# Reading a nanobody's interface with the rice protein Os11g0668650

A lysine projects from a helix of the rice protein Os11g0668650, with aromatic side chains on one side and a stretch of loops on the other. A nanobody was modelled against this site. Nothing here was measured: the structures were computed, and every binding outcome was inferred from them.

Target sequence: MASDDYRLQFTSNLESPLFTGCQIKLEVRMINSDGNVIKSGPLSSAKIELLVLRDDFACDVVGNCTTEQLDEKEVKTRDGHISVLKGVVARRLVEGTCSFPGIQFREGSLRRTFTIAARVNRNEATGGHRVQEAFMGPVVVQTNRNKRKFFEKFYDY

Starting nanobody: QVQLQESGGGLVQPGGSLTLSCAASGYTSSIYIMGWFRQAPGKENEGVAAISLRRGSTTYADSVKGRFTISRDNAKDTVYLRMNSLKPEDTAIYYCASDVVDKELGIIRDYWGQGTQVTVSS

Here is the predicted structure of the unmutated complex.
Amino acid sequence: MASDDYRLQFTSNLESPLFTGCQIKLEVRMINSDGNVIKSGPLSSAKIELLVLRDDFACDVVGNCTTEQLDEKEVKTRDGHISVLKGVVARRLVEGTCSFPGIQFREGSLRRTFTIAARVNRNEATGGHRVQEAFMGPVVVQTNRNKRKFFEKFYDY
Amino acid sequence: QVQLQESGGGLVQPGGSLTLSCAASGYTSSIYIMGWFRQAPGKENEGVAAISLRRGSTTYADSVKGRFTISRDNAKDTVYLRMNSLKPEDTAIYYCASDVVDKELGIIRDYWGQGTQVTVSS
Repeated sequence: MASDDYRLQFTSNLESPLFTGCQIKLEVRMINSDGNVIKSGPLSSAKIELLVLRDDFACDVVGNCTTEQLDEKEVKTRDGHISVLKGVVARRLVEGTCSFPGIQFREGSLRRTFTIAARVNRNEATGGHRVQEAFMGPVVVQTNRNKRKFFEKFYDY
Repeated sequence: QVQLQESGGGLVQPGGSLTLSCAASGYTSSIYIMGWFRQAPGKENEGVAAISLRRGSTTYADSVKGRFTISRDNAKDTVYLRMNSLKPEDTAIYYCASDVVDKELGIIRDYWGQGTQVTVSS
């Protein structure tokens, strides 16, 4: 029925710029259509995963994302099997909320921005409910400040 | 991934010379820049010398110009820092550093070596 709208929400924004290797803490909650955190039912303990998106995605498709659309726009590393985020990037909600402590970026955004997204893990049973993803950003992620300043004149974008 | 390994540090008298080397391994074809940084006790990390692996251009900190030369081996992923006329104030841990820029993926990652100690003392 139309009354079963759900969405994820980050509880705070991060201050930009961020730096590679610095730990950040993210918190996500599951919200019903009334704006309340759900405390019971299968979605209140759903597995949530984080991903990082390129800046050419988040402006155009918020709210109507397929799993494949998000996967297409995920920032990739060269070897393709390592996430841009270091740390535990998938966790179960506890009474509709979970924290991701100790998350770090492995890569800088190369004078562009990243968007952090949270989604229900694709293997999770949602009972046919659509859960709208959460987005945080845009953020700039920079490498070491002293190295960046000393090397900056050599960068050729 | 890229790994950087320094060698060539040691104890030397004022006015002496040392040559440091930094060997890169792993996905080294994506390395654009290599350079040297140093950290003396109680001081911030500072850039010493850098070389573009694409263009061959170099930069030096003012405090080492004319005394230090950065160079590369064209056939290898190795850079050298030749240090002449060493002074006590050159005493520091010297770190090799690199940035890997991937324009296709829109990312940059920084790499650091473990460091090698240079001590200039009589």

Numbering runs sequentially along each chain, without an antibody scheme. The lysine is the target's K147, and its aromatic neighbors are F150, F151, F154 and Y155. Each design was compared with the parent sequence, meaning the best so far, and only predicted improvements were carried forward.

## CDR3 and the edge of CDR2

Carrying I108S, the binder was predicted to bind less readily. Its I108 had made a backbone hydrogen bond with the target's G108 while packing against G108, L110, T143 and Y155. The serine design could not be placed reliably, probably because a small polar side chain left that partly hydrophobic surface uncovered.

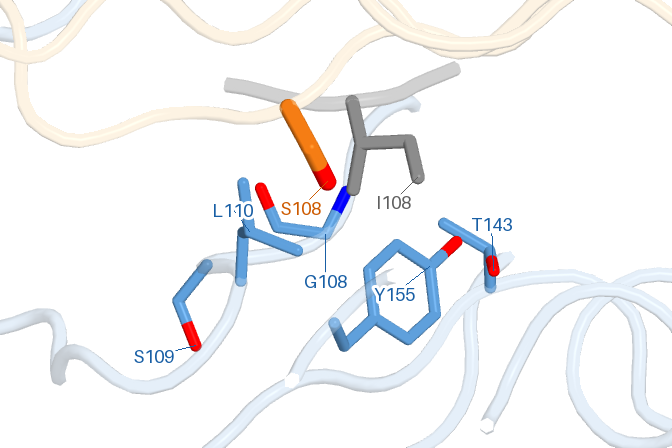
I108S near target G108, L110, T143 and Y155, with the old side chain gray, the new one orange and target residues blue. Here and below, any dashes link polar atoms that lie close in one sampled model; the text goes by what most predictions agree on, which may be fewer bonds.

With S52N/R109I, predicted affinity fell. The binder's S52, in CDR2, had rested on target F154, and its R109 had formed a salt bridge with target E107 while sitting near the like-charged R106. No dependable pose emerged, and either change could have been responsible.

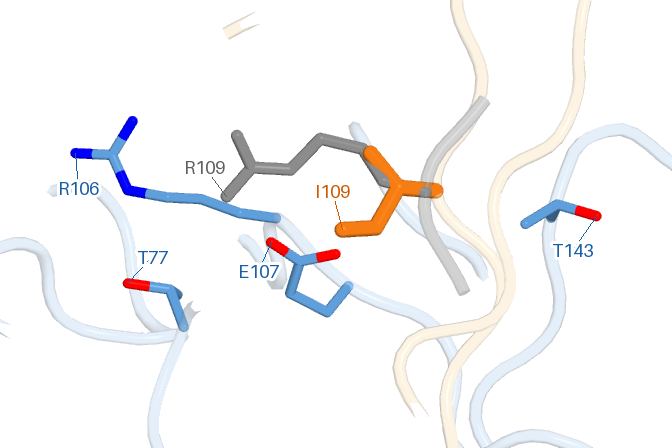
R109I laid onto the earlier pose, beside target T77, R106 and E107.

When D99S/D102E was made, the modelled binding was worse, with no settled pose. The binder's D99 had paired with target K147, hydrogen-bonded to Y155 and packed on F151, while its D102 had paired with target R78. Serine removes a charge whereas glutamate keeps one, so D99S is the likelier culprit, though it was not tested alone.

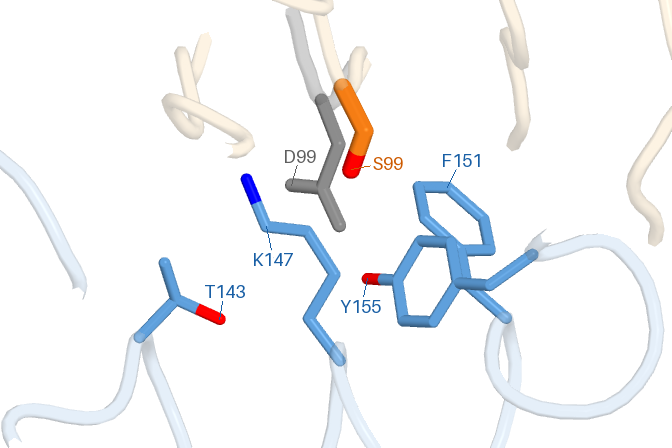
D99S laid onto the earlier pose, among target T143, K147, F151 and Y155.

S52Q gave a binder predicted to engage the target more readily. Both serine and glutamine packed on target F154, so the contacts alone do not explain the gain, although the longer side chain may have covered more of the ring. S52Q entered the parent sequence.

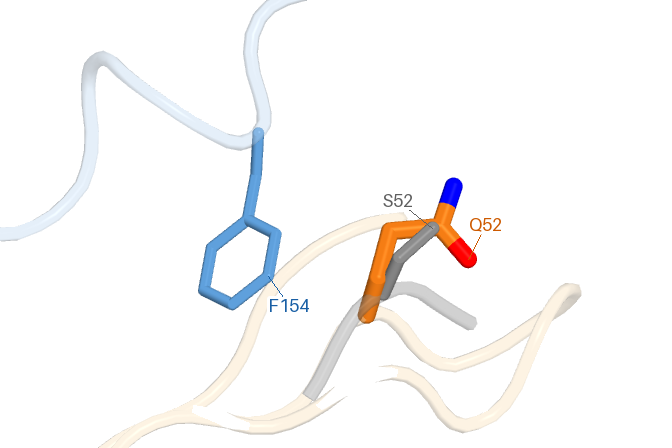
S52Q beside target F154.

## CDR3 along the target's loops

With I107M, predicted affinity held steady. The binder's isoleucine had touched target T77, E107 and F114, and methionine kept the latter two while trading T77 for V75. Nearby, binder L105 lost its packing on target K76 and T77. The site seemed to accommodate a flexible hydrophobic chain, without net benefit.

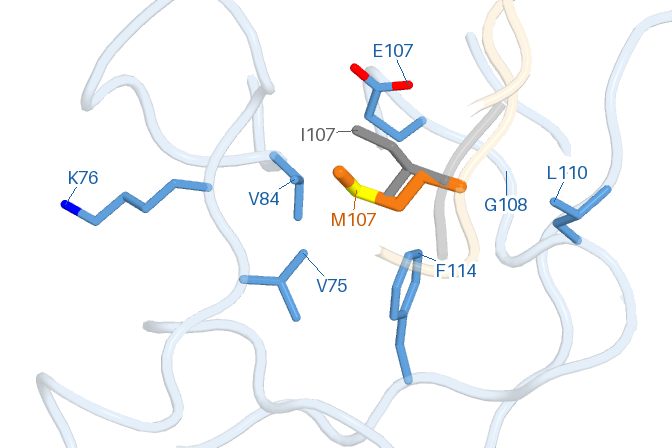
I107M near target V75, E107 and F114.

Once I33L/I108L was made, the binder was expected to bind worse. Its I33, in CDR1, had packed on target F151, F154 and Y155, and its I108 lay against that same Y155. The pair gave no trustworthy pose. Leucine is similarly hydrophobic but branches farther from the backbone, so shape may have mattered at either position.

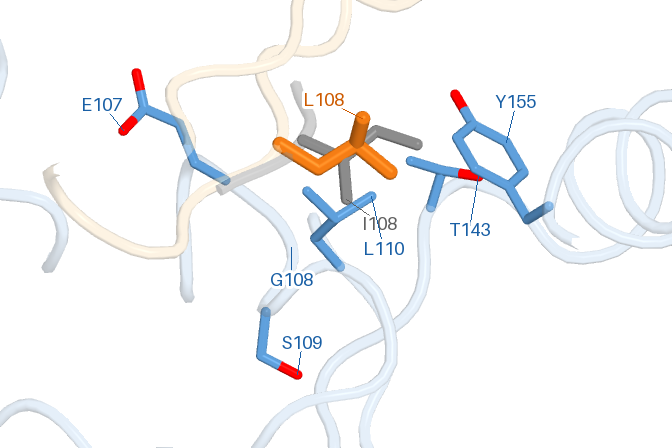
I108L near target G108, L110, T143 and Y155.

Bearing R109I, this time on the S52Q parent sequence, the binder was predicted to bind as before. The salt bridge to target E107 gave way to packing on target R78, and the pose shifted. Binder Y32 reached target Y155 while binder V101 left target L110, among other exchanges that may have offset the missing charge.

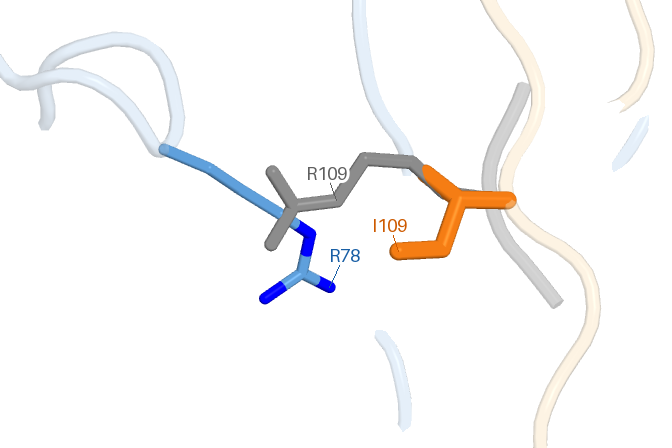
R109I beside target R78, with the old binder laid onto the new pose.

## The base of CDR3 and its neighbors

With D110Y, predicted affinity fell sharply. The binder's D110 had formed a salt bridge with target K147, packed on T143, and hydrogen-bonded to T20 and the backbone of N144. A bulky neutral ring probably could not replace a compact carboxylate in that network, and the model found no convincing pose.

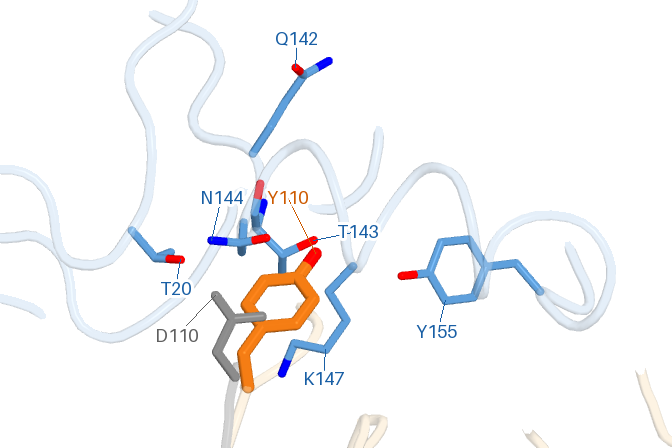
D110Y laid onto the earlier pose, among target T20, T143, N144 and K147.

When Y111K was made, computed binding was worse. The binder's Y111 had hydrogen-bonded through its backbone to target K147, which the new lysine only grazed. The pose shifted, and binder V101 and K103 lost their contacts with target L110, D156 and Y157. The tyrosine may have helped hold the loop in place.

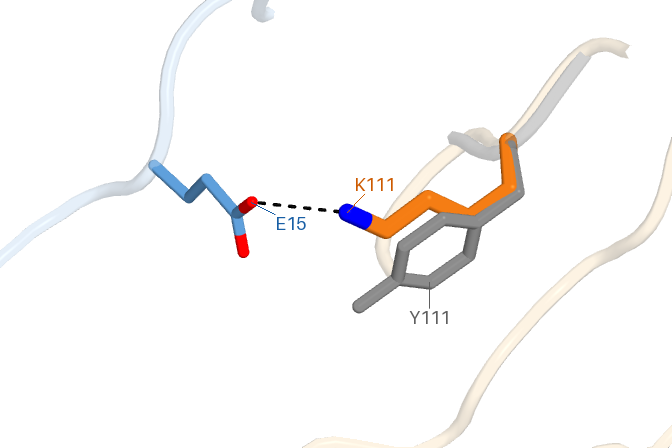
Y111K with target E15 drawn and the old binder laid onto the new pose.

Given I108V, the binder was predicted to bind about as readily as before. Valine kept the backbone hydrogen bond to target G108 and the packing on L110 and T143, but no longer reached Y155. A smaller beta-branched hydrophobe apparently sufficed where serine had not, even though binder E104 also lost a salt bridge to target R78.

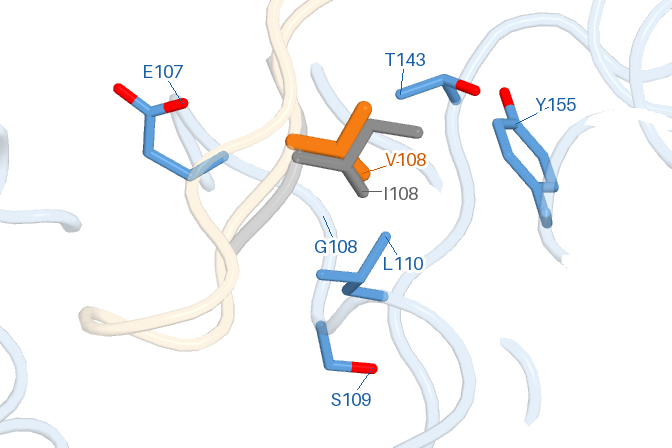
I108V near target G108, L110, T143 and Y155.

With R109A, expected affinity dropped steeply. The binder's arginine had both packed on target E107 and paired with its charge, and the alanine design had no reliable pose. Since isoleucine had been tolerated on this same parent sequence, lost bulk is a better explanation than lost charge alone.

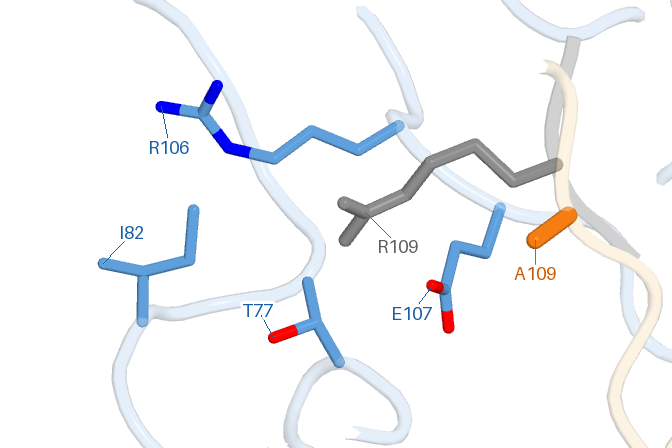
R109A near target T77, R106 and E107.

After D110G/Y111S, the binder was predicted to bind worse, and its placement was uncertain. Both original residues had engaged target K147, D110 by its charge and Y111 by its backbone. Glycine removed the carboxylate and probably loosened the loop, but its effect cannot be separated from the serine's.

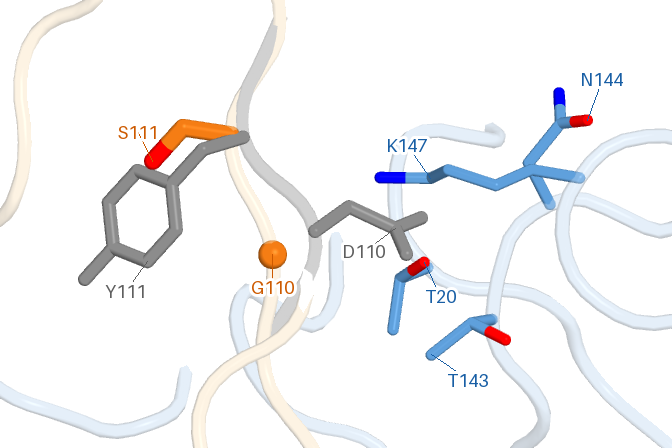
D110G/Y111S laid onto the earlier pose, near target T20, T143, N144 and K147.

## The tip of CDR3

Carrying I107L, the binder was predicted to bind far more readily. Leucine exchanged target T77 for V75 and kept E107 and F114. Elsewhere, binder Q1 and Y27 reached target D79, while binder L105 left target K76 and T77. Methionine had touched the same residues as leucine without a gain, so leucine's shape may simply have fitted better. I107L joined S52Q in the parent sequence.

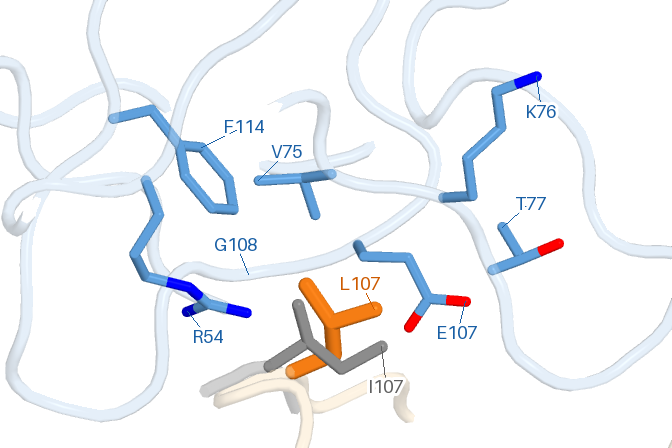
I107L near target V75, T77, E107 and F114.

With T59Q/L107V, predicted affinity declined. In CDR2, the binder's Q59 still packed on target F150, K153 and F154 but lacked threonine's hydrogen bond to K153. The shorter V107 kept only target E107, losing V75 and F114, and the binder's contacts with target D79 disappeared. Either change could have contributed.

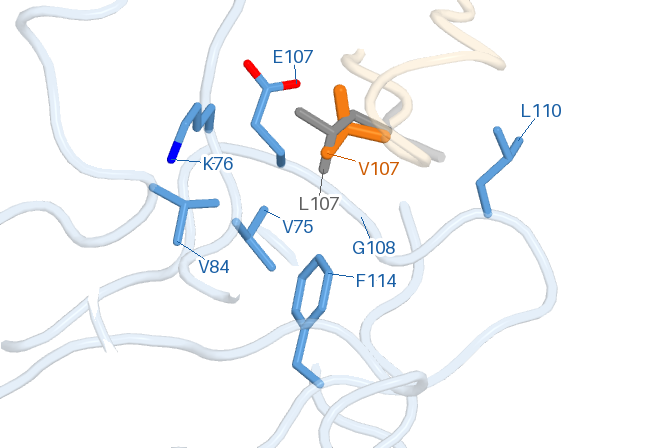
L107V near target V75, E107 and F114.

When G106V/L107D was made, modelled binding was much worse, with no credible pose. The binder's G106 had brushed target R54, G108, S109 and L110, where valine may have crowded the turn. Aspartate replaced a hydrophobic contact with a negative charge next to target E107. Both are plausible liabilities, and neither was isolated.

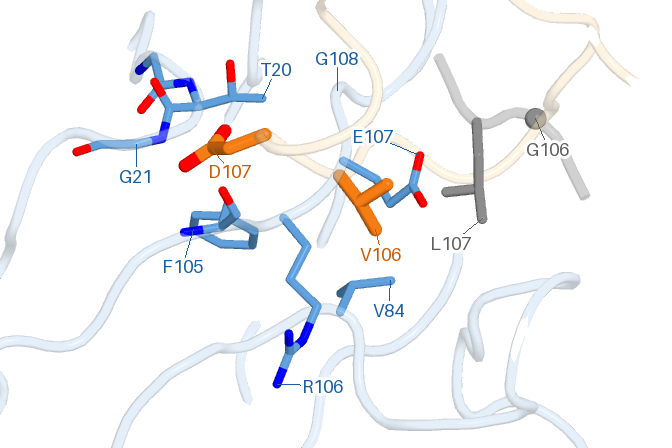
G106V/L107D laid onto the earlier pose, near target F105, R106, E107 and G108.

## CDR2 and the rim of the site

With L53P/K103E, the binder was predicted to bind more readily. Its position 53 made no lasting target contact as either residue. Its K103 had packed on target Y157 and hydrogen-bonded to the D156 backbone, whereas E103 formed a salt bridge with target R111. Binder Y32 also gained packing on target Y155. The new charge pair is an appealing explanation, but proline could have helped by stiffening CDR2. Both changes entered the parent sequence.

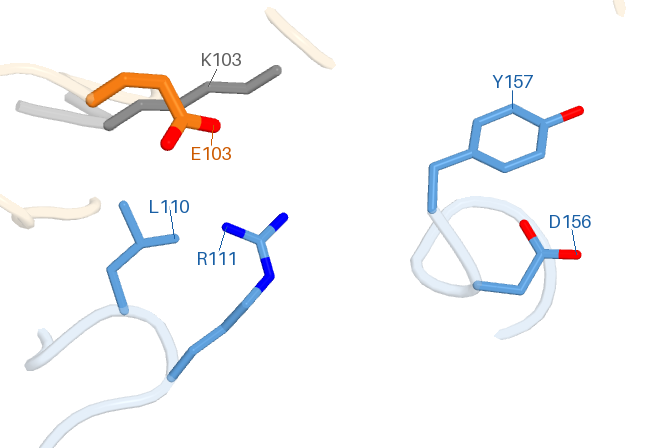
K103E near target R111, D156 and Y157.

With R54A in the binder's CDR2, predicted affinity was about level. Neither arginine nor alanine touched the target consistently, which probably explains the tolerance. Binder G106 lost a backbone hydrogen bond to the target's own R54 at no apparent cost, and the change was not kept.

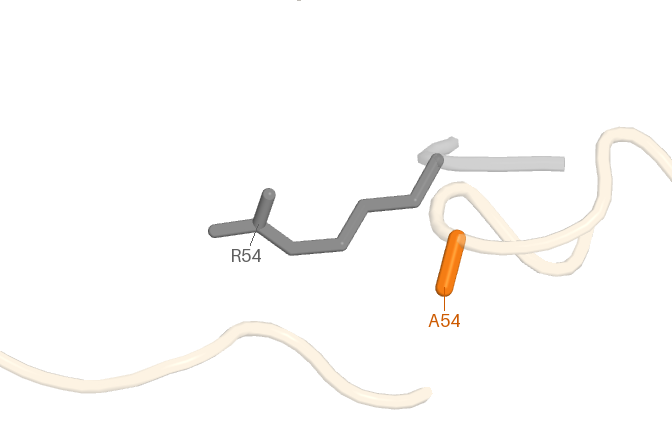
Binder R54A, with no target residue close enough to be drawn.

## The whole interface

The best design carried S52Q/L53P/K103E/I107L. It was predicted to bind far better than the starting nanobody, with moderate confidence in the modelled interface.

Final nanobody: QVQLQESGGGLVQPGGSLTLSCAASGYTSSIYIMGWFRQAPGKENEGVAAIQPRRGSTTYADSVKGRFTISRDNAKDTVYLRMNSLKPEDTAIYYCASDVVDEELGLIRDYWGQGTQVTVSS

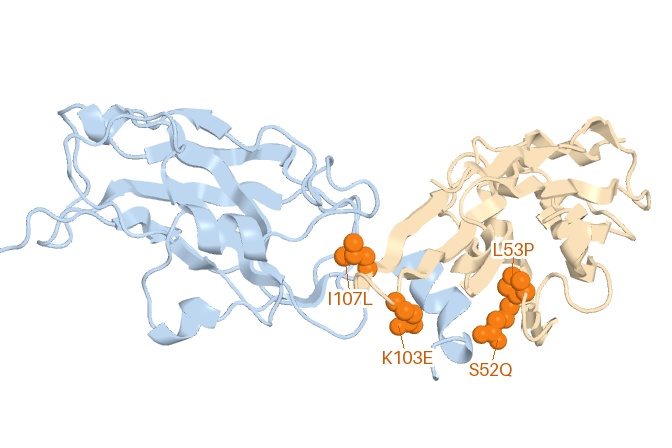
The final complex, with the target pale blue, the binder pale orange and the side chains that differ from the start as orange spheres.

The predictions favor compact acids at binder positions 99 and 110, both paired with target K147, and keeping the neighboring Y111. They favor covering the target's F150, F151, F154 and Y155 with binder Y32, I33, F37, A50, Q52 and T59, although only the glutamine's benefit was isolated.

Along the target's loops, the models prefer leucine at binder 107 against V75 and F114, isoleucine or valine at binder 108 beside L110, and a substantial side chain at binder 109. Binder acids at 102 to 104 complement target R78 and R111, with E103 supported only alongside P53.

The predictions argue against serine at binder 108, alanine at 109, tyrosine at 110 and lysine at 111. Less certainly, since the evidence came from paired changes, they also discourage removing the charge at 99, enlarging G106, or placing a short or acidic side chain at 107.